A tyrosine on a helix of Archease, a protein known for assisting RNA ligation, sits at the centre of this site. The target here is the Nitrospirota version, possibly only one domain of it.

Target, Archease: MEILDVSGDIGLRVTATTKEELFVKAACALFSLITDFETIEPLESREIALSADSSEDLMVAWLNELIYNFDVFGFLCKDVTINKLSQRHIKATVKGETFDEEKHKRGFLIKAATYHNLKLVCEPSFSSLEIILDI

Starting binder, a nanobody: QVQLQESGGGLVQPGGSLRLSCAASGLISSIYAMSWYRQAPGKERELVATTRSNAIEPQYADSVKGRFTISRDNAKNTVSLQMNSLKPEDTAVYYCNLYEFGRSGFEEYWGQGTQVTVSS

Predicted complex (target, then binder):
């Protein structure tokens, strides 16, 4: 995971060997910005099932759903199991816990994942993501 | 600026039904979520139901599952909450909430609320 400084926003660069791993690593990278990732314990599960019109739309929807779950429920994601992943569909089990001010530090306030400078590469043995997160 | 207007609240007997409606107006570009929250006297505001544009299924609070149904009309930017088998513990002010996907992230809007009272 690499963090890029982009004019008051945060750029994220993630690489993986598979597309599934890329979605998992992108989620972990997001929560490493939100809090100290090592303090998150996988105590409760949530199911996420999304559809979108393309893999790019799906990645943005994936990250924004995770941001929404944090904003609304305080859910910090730790472990991700991909149950189904296609160009247009993701089903995942996410494990984590509710944010606790006595346990978890506040990192960046991430407002959204955006399409700005979005680069998604999915090849048989190499996948990468560059995306800008609004703060 | 987005404006939200709730309607459909009122007084109903236990076991009855109500349908809440919320219409969004103003300059609306990309709605991420439309939701219903409620706040009973002396309690914190809680999520009742939410729809998200890319989520396959809506989410419900455990206390309302099987009794309440959220639905969304994207053409009219309207969200509704069908409330069946109402109980006294459902008495609250119900608020419409909208998350808009804007340039600076999610922008959140709240309605003024509509009173639902379940009493004999």
């Amino acid at each position: 995971m690499e963090i890029l400084d982009v004019s008051g926003d945060i750029g994220l660069r993630v690489t993986a060997t598979t597309k599934e791993e890329l979605f998992v690593k992108a989620a972990c990278a997001l929560f490493s910005l939100i809090t100290d990732f090592e303090t998150i314990e996988p105590l409760e599960s949530r199911e996420i099932a999304l559809s979108a019109d393309s893999s790019e739309d799906l990645m943005v929807a994936w990250l924004n759903e995770l941001i929404y779950n944090f904003d609304v429920f305080g859910f910090l994601c730790k472990d991700v199991t991909i149950n189904k992943l296609s160009q247009r569909h993701i089903k995942a089990t996410v494990k984590g816990e509710t944010f606790d001010e006595e346990k978890h530090k506040r990192g960046f306030l991430i407002k959204a994942a955006t399409y700005h400078n979005l680069k998604l590469v999915c090849e048989p043995s190499f996948s990468s993501l560059e995306i800008i997160l609004d703060i | 600026q987005v404006q939200l207007q709730e309607s459909g609240g009122g007084l109903v007997q236990p076991g009855g039904s109500l349908r809440l409606s919320c219409a969004a107006s103003g300059l609306i570009s990309s709605i991420y979520a439309m939701s219903w929250y409620r706040q009973a006297p002396g309690k914190e505001r809680e999520l009742v139901a939410t729809t998200r544009s890319n989520a396959i299924e809506p989410q419900y609070a455990d206390s309302v599952k099987g009794r309440f149904t959220i639905s969304r009309d994207n053409a009219k930017n309207t969200v509704s909450l069908q409330m069946n088998s109402l109980k006294p513990e459902d008495t609250a002010v119900y608020y419409c909430n909208l998350y808009e996907f804007g340039r600076s992230g999610f922008e959140e809007y709240w309605g003024q609320g509509t009173q639902v009272t379940v009493s004999s």

Residues are numbered sequentially along each chain. The tyrosine is the target's Tyr68. In the starting model, the binder's Tyr32, Ala33, Arg52 and Tyr99 pack against it, and Thr50 hydrogen-bonds to it. Acidic Glu65 and Asp71 share its helical surroundings, and the strand residues Ala49 to Ser51 form one edge of the site. Structures and binding verdicts alike are computed; nothing here is measured. The starting design is the first incumbent, and only a candidate predicted to bind better replaces it.

### Candidate 1: positions 56 and 102

Problem: Could I trouble you to assess whether isoleucine 56 to asparagine (CDR2) with glycine 102 to isoleucine (CDR3) makes a better or a worse binder?

Solution: A worse binder, by prediction; the incumbent stays. Ile56 shares a backbone hydrogen bond with the target's Ala49 and packs on Ala49 and Leu50. Asn56 keeps all but the Leu50 contact. Gly102 only grazes Asp134, and Ile102 finds no lasting partner. These small changes don't clearly explain the result.

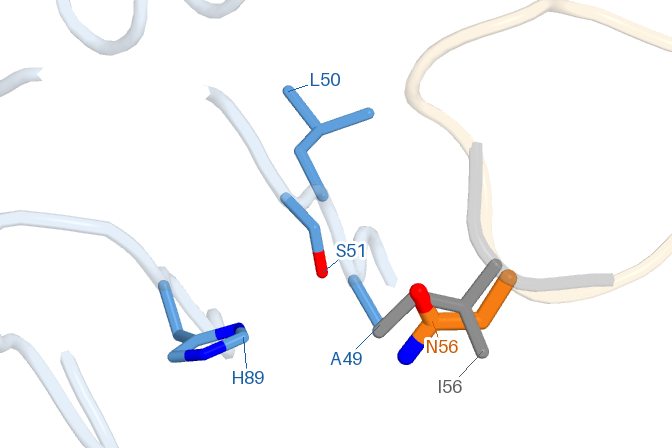
Isoleucine 56 to asparagine, with the old side chain gray, the new one orange, and target residues Ala49, Leu50, Ser51 and His89 blue. The close-ups each come from a single predicted structure, whose polar contacts are dashed; only those that persist from model to model count as bonds in the text.

### Candidate 2: positions 52 and 104

Problem: Judge the pair arginine 52 to glycine (CDR2) and serine 104 to aspartate (CDR3): does binding to the target drop?

Solution: Yes, it is predicted to drop a long way, and the incumbent stays. Arg52 forms a salt bridge with the target's Glu65 and packs on Tyr68; Ser104 lies lightly against Lys111 and Asp134. The variant gives no reliable modelled placement. Glycine has no charge to offer Glu65, a likely part of the loss, though the pair is untested separately.

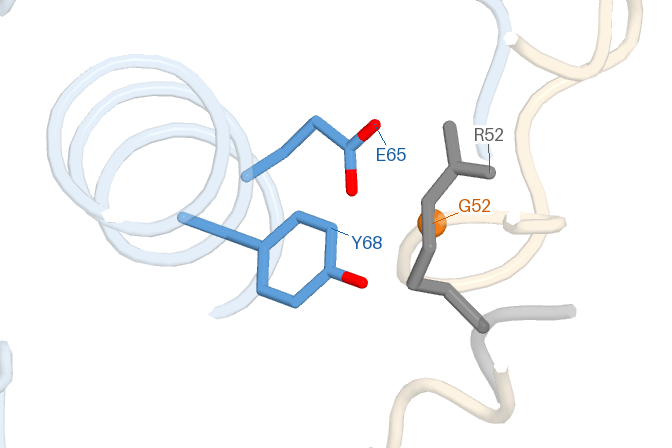
Arginine 52 to glycine, beside target residues Glu65 and Tyr68.

### Candidate 3: positions 35 and 106

Problem: If serine 35 to asparagine (CDR1) and phenylalanine 106 to leucine (CDR3) were adopted together, would they be worth keeping for binding?

Solution: No, predicted binding declines sharply, and the incumbent stays. Ser35 only brushes the target's Tyr68, whereas Asn35 hydrogen-bonds to it. Phe106 packs on Asn64 and Ile67; Leu106 has just light contact with Lys111 and Ala112. The new bond evidently doesn't rescue the pair, but the contacts don't show which replacement costs more.

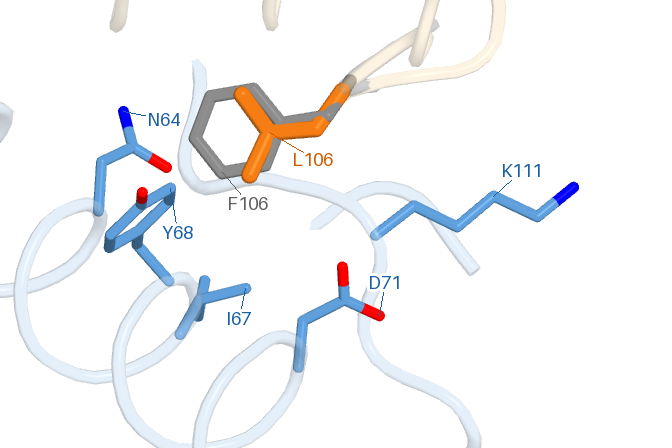
Phenylalanine 106 to leucine, with target residues Asn64, Ile67, Tyr68, Asp71 and Lys111.

### Candidate 4: positions 35 and 99

Problem: For binding to the target, is the variant with serine 35 to threonine (CDR1) and tyrosine 99 to asparagine (CDR3) an upgrade or a downgrade?

Solution: A large downgrade, the model predicts; the incumbent stays. Thr35 gains a hydrogen bond to the target's Tyr68. Tyr99, which packs on Tyr68 and Val72, gives way to an asparagine with no stable contact. The smaller, non-aromatic side chain probably can't replace that packing.

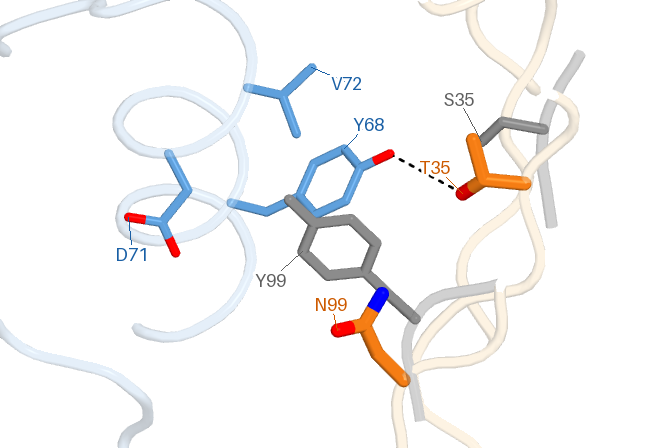
Tyrosine 99 to asparagine and serine 35 to threonine, near target residues Tyr68, Asp71 and Val72.

### Candidate 5: positions 32 and 104

Problem: Would tyrosine 32 to alanine (CDR1) and serine 104 to glycine (CDR3) leave the binder binding any differently from the incumbent?

Solution: Yes, far more weakly, by prediction; the incumbent stays. Tyr32 packs on the target's Asn64 and Tyr68 and hydrogen-bonds to Glu65, both side chain and backbone. With the pair in place, no trustworthy pose emerges. Alanine lacks the ring and hydroxyl for those contacts, which plausibly hurts, though Gly104 may contribute.

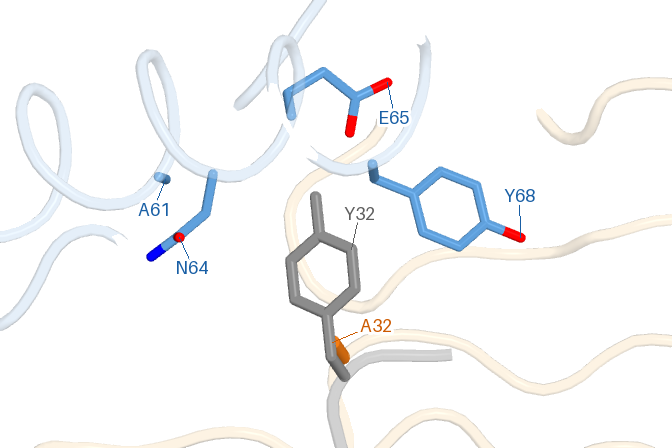
Tyrosine 32 to alanine, facing target residues Ala61, Asn64, Glu65 and Tyr68.

### Candidate 6: positions 99 and 104

Problem: Is complex formation with the target favoured or disfavoured by tyrosine 99 to arginine and serine 104 to aspartate, both in CDR3?

Solution: Favoured, by prediction, and this pair becomes the incumbent. Tyr99 packs on the target's Tyr68 and Val72. Arg99 keeps Tyr68 and adds a salt bridge with Asp71, a natural match of opposite charges that may drive the gain. Asp104 has no steady contact. Elsewhere, Ser35 now hydrogen-bonds to Tyr68, while Phe106 loses Ile67.

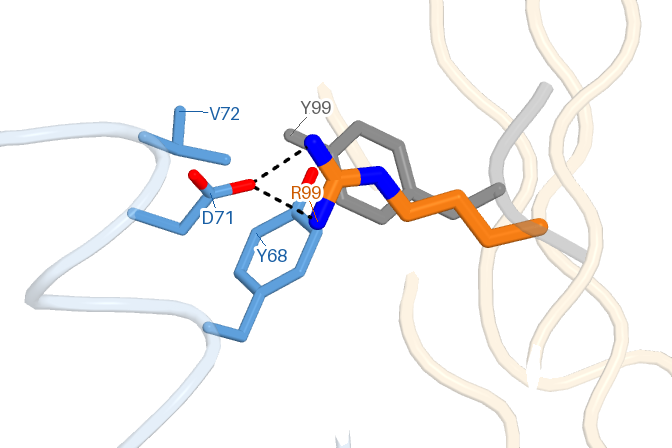
Tyrosine 99 to arginine, with target residues Tyr68, Asp71 and Val72.

### Candidate 7: positions 56 and 105

Problem: Could you assess whether isoleucine 56 to valine (CDR2) with glycine 105 to aspartate (CDR3) gives a better or a worse binder?

Solution: A worse one, according to the model; the incumbent stays. Val56 retains every contact Ile56 makes with the target's Ala49 and Leu50. Residue 105 lies lightly against Asp134 before and after, but aspartate brings a negative charge towards another, a possible penalty. The binder's Ala33 also loses its packing on Tyr68.

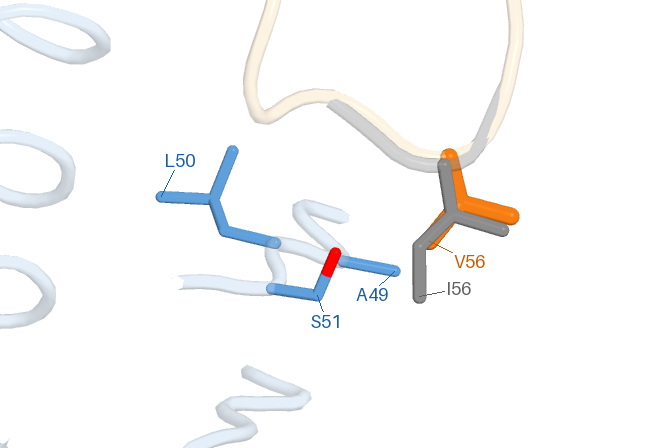
Isoleucine 56 to valine, against target residues Ala49, Leu50 and Ser51.

### Candidate 8: positions 99 and 101

Problem: Judge arginine 99 to tyrosine with phenylalanine 101 to tyrosine, both in CDR3: does binding to the target drop?

Solution: Yes, predicted binding drops, and the incumbent stays. Tyr99 still packs on the target's Tyr68 but, being uncharged, can't keep the salt bridge with Asp71, a probable cost. Tyr101 holds on to Ala112 while losing Phe101's contacts with Thr114 and Tyr115. The two effects aren't separated.

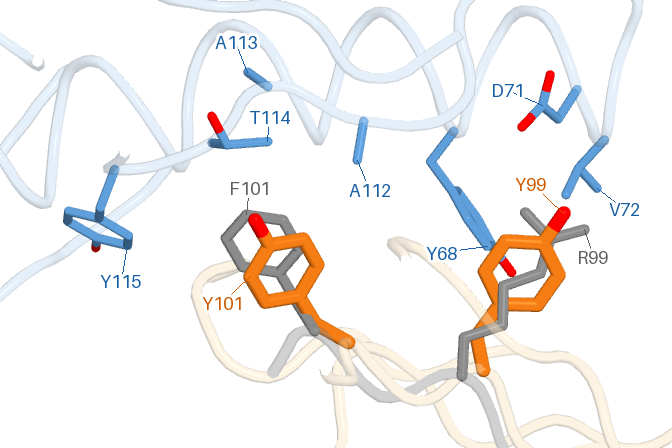
Phenylalanine 101 to tyrosine and arginine 99 to tyrosine, among target residues Tyr68, Asp71, Val72 and Ala112 to Tyr115.

### Candidate 9: positions 56 and 106

Problem: If isoleucine 56 to glutamate (CDR2) and phenylalanine 106 to glutamine (CDR3) were adopted, would they be worth keeping for binding?

Solution: Yes, binding is predicted to improve, and the pair joins the incumbent. Glu56 keeps Ile56's contacts with the target's Ala49 and Leu50 and adds a hydrogen bond to Ser51, which its polar side chain may make possible. Gln106 touches Lys111, Ala112 and Asp134 as lightly as Phe106 does. Neither replacement can claim sole credit.

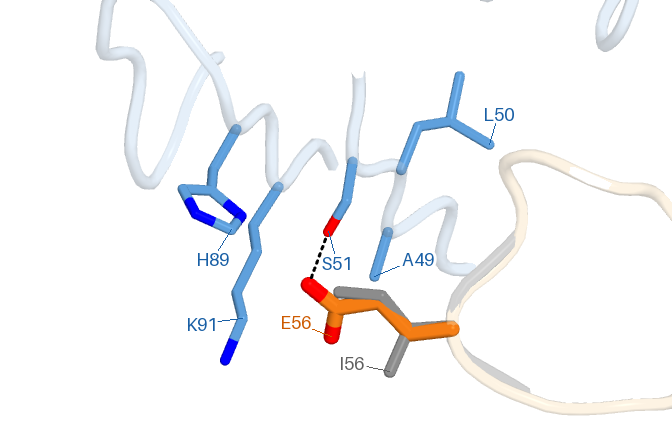
Isoleucine 56 to glutamate, with target residues Ala49, Leu50, Ser51, His89 and Lys91.

### Candidate 10: positions 33 and 35

Problem: For binding to the target, is alanine 33 to asparagine with serine 35 to valine, both in CDR1, an upgrade or a downgrade?

Solution: A severe downgrade in the predictions; the incumbent stays. Ala33 packs on the target's Tyr68, and Ser35 hydrogen-bonds to it. The variant has no dependable modelled pose. Valine's nonpolar side chain can't supply that hydrogen bond, a likely contributor, but the larger Asn33 may matter too.

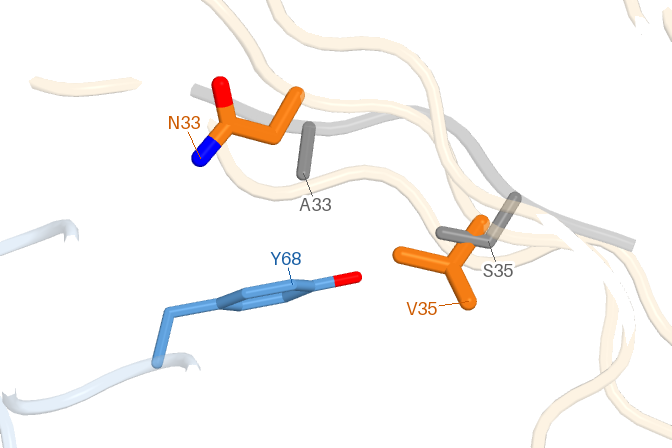
Serine 35 to valine and alanine 33 to asparagine, around target residue Tyr68.

### Candidate 11: positions 54 and 106

Problem: Would asparagine 54 to leucine (CDR2) and glutamine 106 to serine (CDR3) leave binding any different from the incumbent's?

Solution: Yes, weaker, by prediction; the incumbent stays. Asn54 shares a backbone hydrogen bond with the target's Ser51, sends a side-chain hydrogen bond to that residue's backbone, and packs on Ala61. Leu54 keeps only the first and packs on Ser51. Its nonpolar side chain can't make the second bond, which may matter. Ser106 changes no listed contact.

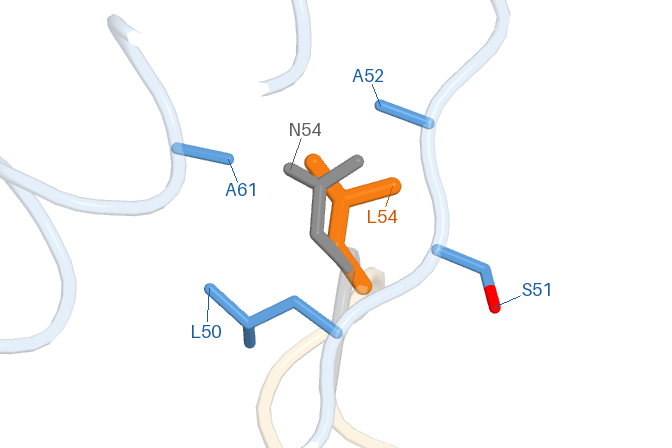
Asparagine 54 to leucine, with target residues Leu50, Ser51, Ala52 and Ala61.

### Candidate 12: position 101

Problem: Is complex formation favoured or disfavoured by phenylalanine 101 to isoleucine (CDR3)?

Solution: Favoured, the model predicts, and Ile101 enters the incumbent. Phe101 packs on the target's Ala113 and Tyr115; Ile101 packs on Asn64 and Ala112. Arg103 gains backbone hydrogen bonds with Tyr115 and His116, and Gln106's backbone gains one to Asp134. The smaller side chain may let the loop settle closer. As a lone replacement, it earns the credit.

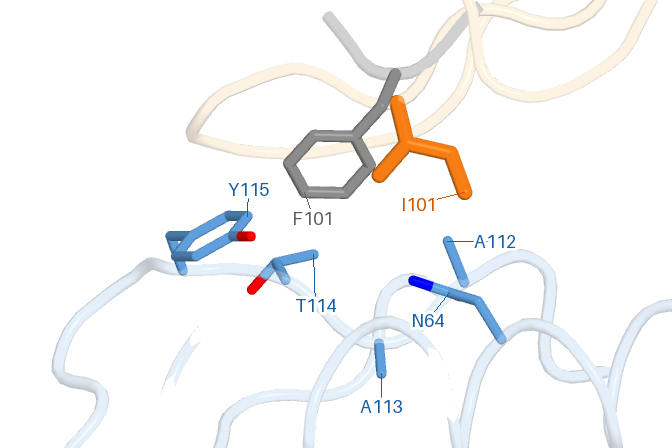
Phenylalanine 101 to isoleucine, near target residues Asn64, Ala112, Ala113, Thr114 and Tyr115.

### Candidate 13: position 35

Problem: Does serine 35 to methionine (CDR1) make a better or a worse binder?

Solution: A worse binder, by prediction; the incumbent stays. Ser35 hydrogen-bonds to the target's Tyr68, but Met35 merely skims it, as expected of a nonpolar side chain. Ala33 and Arg99 also lose their packing on Tyr68, and Arg103 loses its backbone bond with Tyr115.

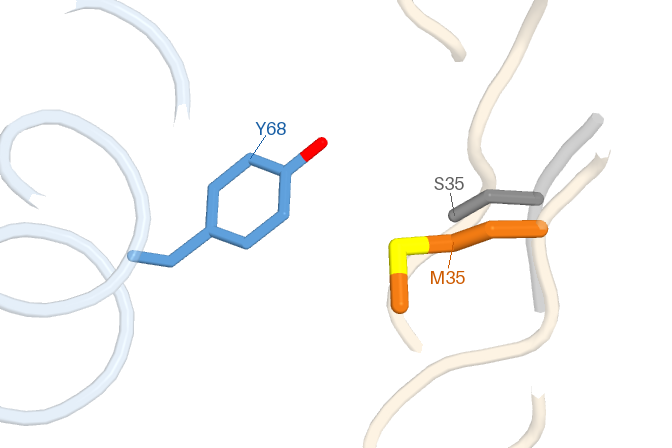
Serine 35 to methionine, beside target residue Tyr68.

### Candidate 14: position 54

Problem: Judge asparagine 54 to tyrosine (CDR2): does binding to the target drop?

Solution: No, predicted binding holds about steady, and the incumbent stays. Tyr54 gives up the side-chain bond to the backbone of the target's Ser51 but keeps the backbone pairing there. It packs on Ala52 as well as Ala61, and this extra packing by a larger side chain may offset the lost bond.

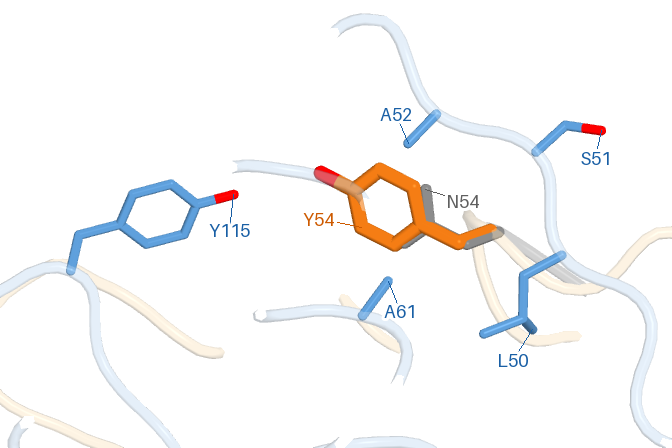
Asparagine 54 to tyrosine, with target residues Leu50, Ser51, Ala52, Ala61 and Tyr115.

### Candidate 15: position 104

Problem: If aspartate 104 to asparagine (CDR3) were adopted, would it be worth keeping for binding?

Solution: Not especially; predicted binding barely changes, and the incumbent stays. Asp104 hydrogen-bonds to the target's His116. Asn104 has only glancing contact with Thr114, His116 and Asp134, and Arg103 loses its backbone bond with Tyr115. The model seems to tolerate these losses, so the negative charge looks dispensable.

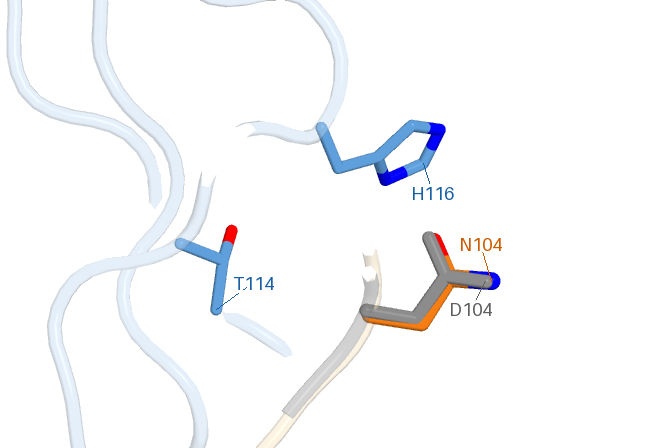
Aspartate 104 to asparagine, near target residues Thr114 and His116.

### Candidate 16: positions 54 and 55

Problem: For binding to the target, is asparagine 54 to leucine with alanine 55 to tyrosine, both in CDR2, an upgrade or a downgrade?

Solution: A steep predicted downgrade; the incumbent stays. Asn54 holds the target's Ser51 and Ala61, while Ala55 lightly touches Ala49, Leu50 and Glu65. The variant's pose can't be trusted. Tyrosine is far bulkier than alanine and may not fit there, but Leu54 shares the suspicion.

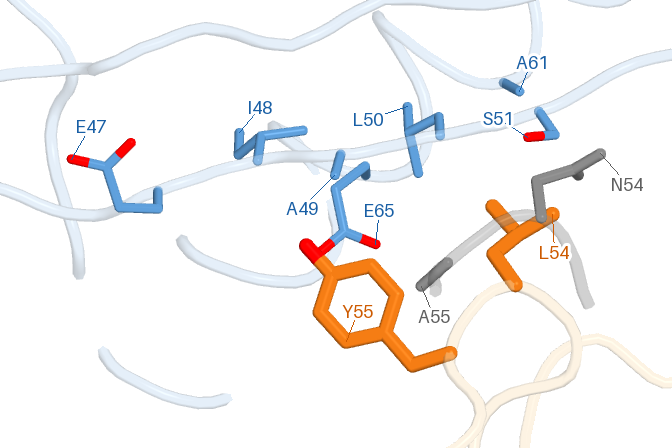
Asparagine 54 to leucine and alanine 55 to tyrosine, with target residues Glu47 to Ser51, Ala61 and Glu65.

### Candidate 17: position 35

Problem: Would serine 35 to leucine (CDR1) leave the binder binding any differently from the incumbent?

Solution: Yes, much more weakly, by prediction; the incumbent stays. Leu35 grazes the target's Tyr68 without Ser35's hydrogen bond, which a nonpolar side chain can't make. Ala33 and Arg99 lose their packing on Tyr68, and Arg103 its backbone bond with Tyr115. A new hydrogen bond from Gln59 to Tyr68 doesn't make up for this.

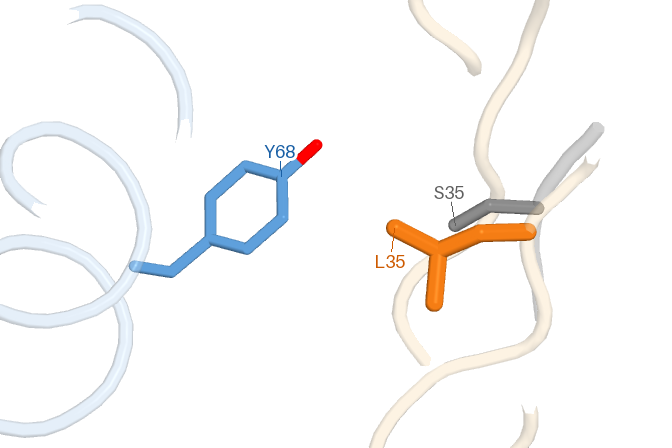
Serine 35 to leucine, against target residue Tyr68.

### Candidate 18: positions 54 and 104

Problem: Is complex formation favoured or disfavoured by asparagine 54 to aspartate (CDR2) with aspartate 104 to glycine (CDR3)?

Solution: Strongly disfavoured, by prediction; the incumbent stays. Asn54 bonds to the target's Ser51 and packs on Ala61, and Asp104 hydrogen-bonds to His116. The variant yields no pose firm enough to interpret, so the contacts can't say which replacement does the damage.

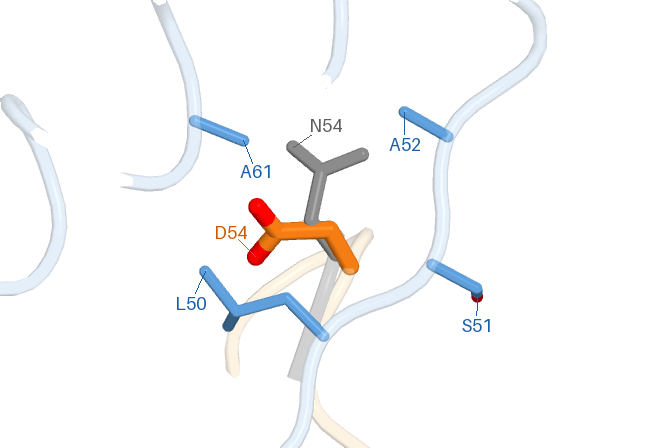
Asparagine 54 to aspartate, laid onto the earlier design's pose, with target residues Leu50, Ser51, Ala52 and Ala61.

### The design that stands

The overall best is candidate 12, predicted to bind far better than the start. It carries Glu56, Arg99, Ile101, Asp104 and Gln106.

Final binder: QVQLQESGGGLVQPGGSLRLSCAASGLISSIYAMSWYRQAPGKERELVATTRSNAEEPQYADSVKGRFTISRDNAKNTVSLQMNSLKPEDTAVYYCNLREIGRDGQEEYWGQGTQVTVSS

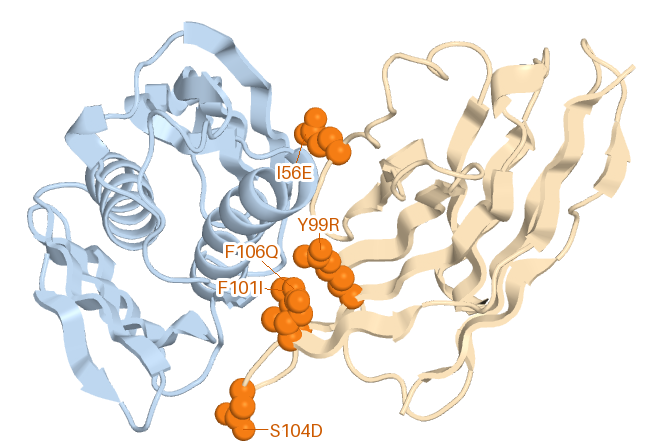
The whole final complex, with the target pale blue, the binder pale orange, and side chains that differ from the start as orange spheres.

### What this target wants

The predictions favor a binder built around the target's Tyr68. Position 35 needs a small polar side chain, and serine serves best: methionine and leucine each fail alone, while asparagine, threonine and valine fail in pairs. Keep Ala33 small, and keep Tyr32 for its ring and hydroxyl, though both were tested only in pairs.

Positive charge suits the acidic helix: Arg52 meets Glu65, and Arg99 meets Asp71. Avoid losing either, with the caution that every test there included a second replacement.

Along the strand edge, glutamate at 56 looks better than isoleucine, asparagine or valine, again from paired tests. Position 54 accepts asparagine or tyrosine about equally; leucine and aspartate appear only in losing pairs, as does tyrosine at 55.

In CDR3, isoleucine at 101 has the clearest support, having been tested alone against phenylalanine. Position 104 takes aspartate or asparagine, while glycine there appears only in pairs that fare far worse. Glutamine at 106 is reasonable but unproven by itself. A bulky residue at 102 or a negative charge at 105, near Asp134, is best avoided until tested separately.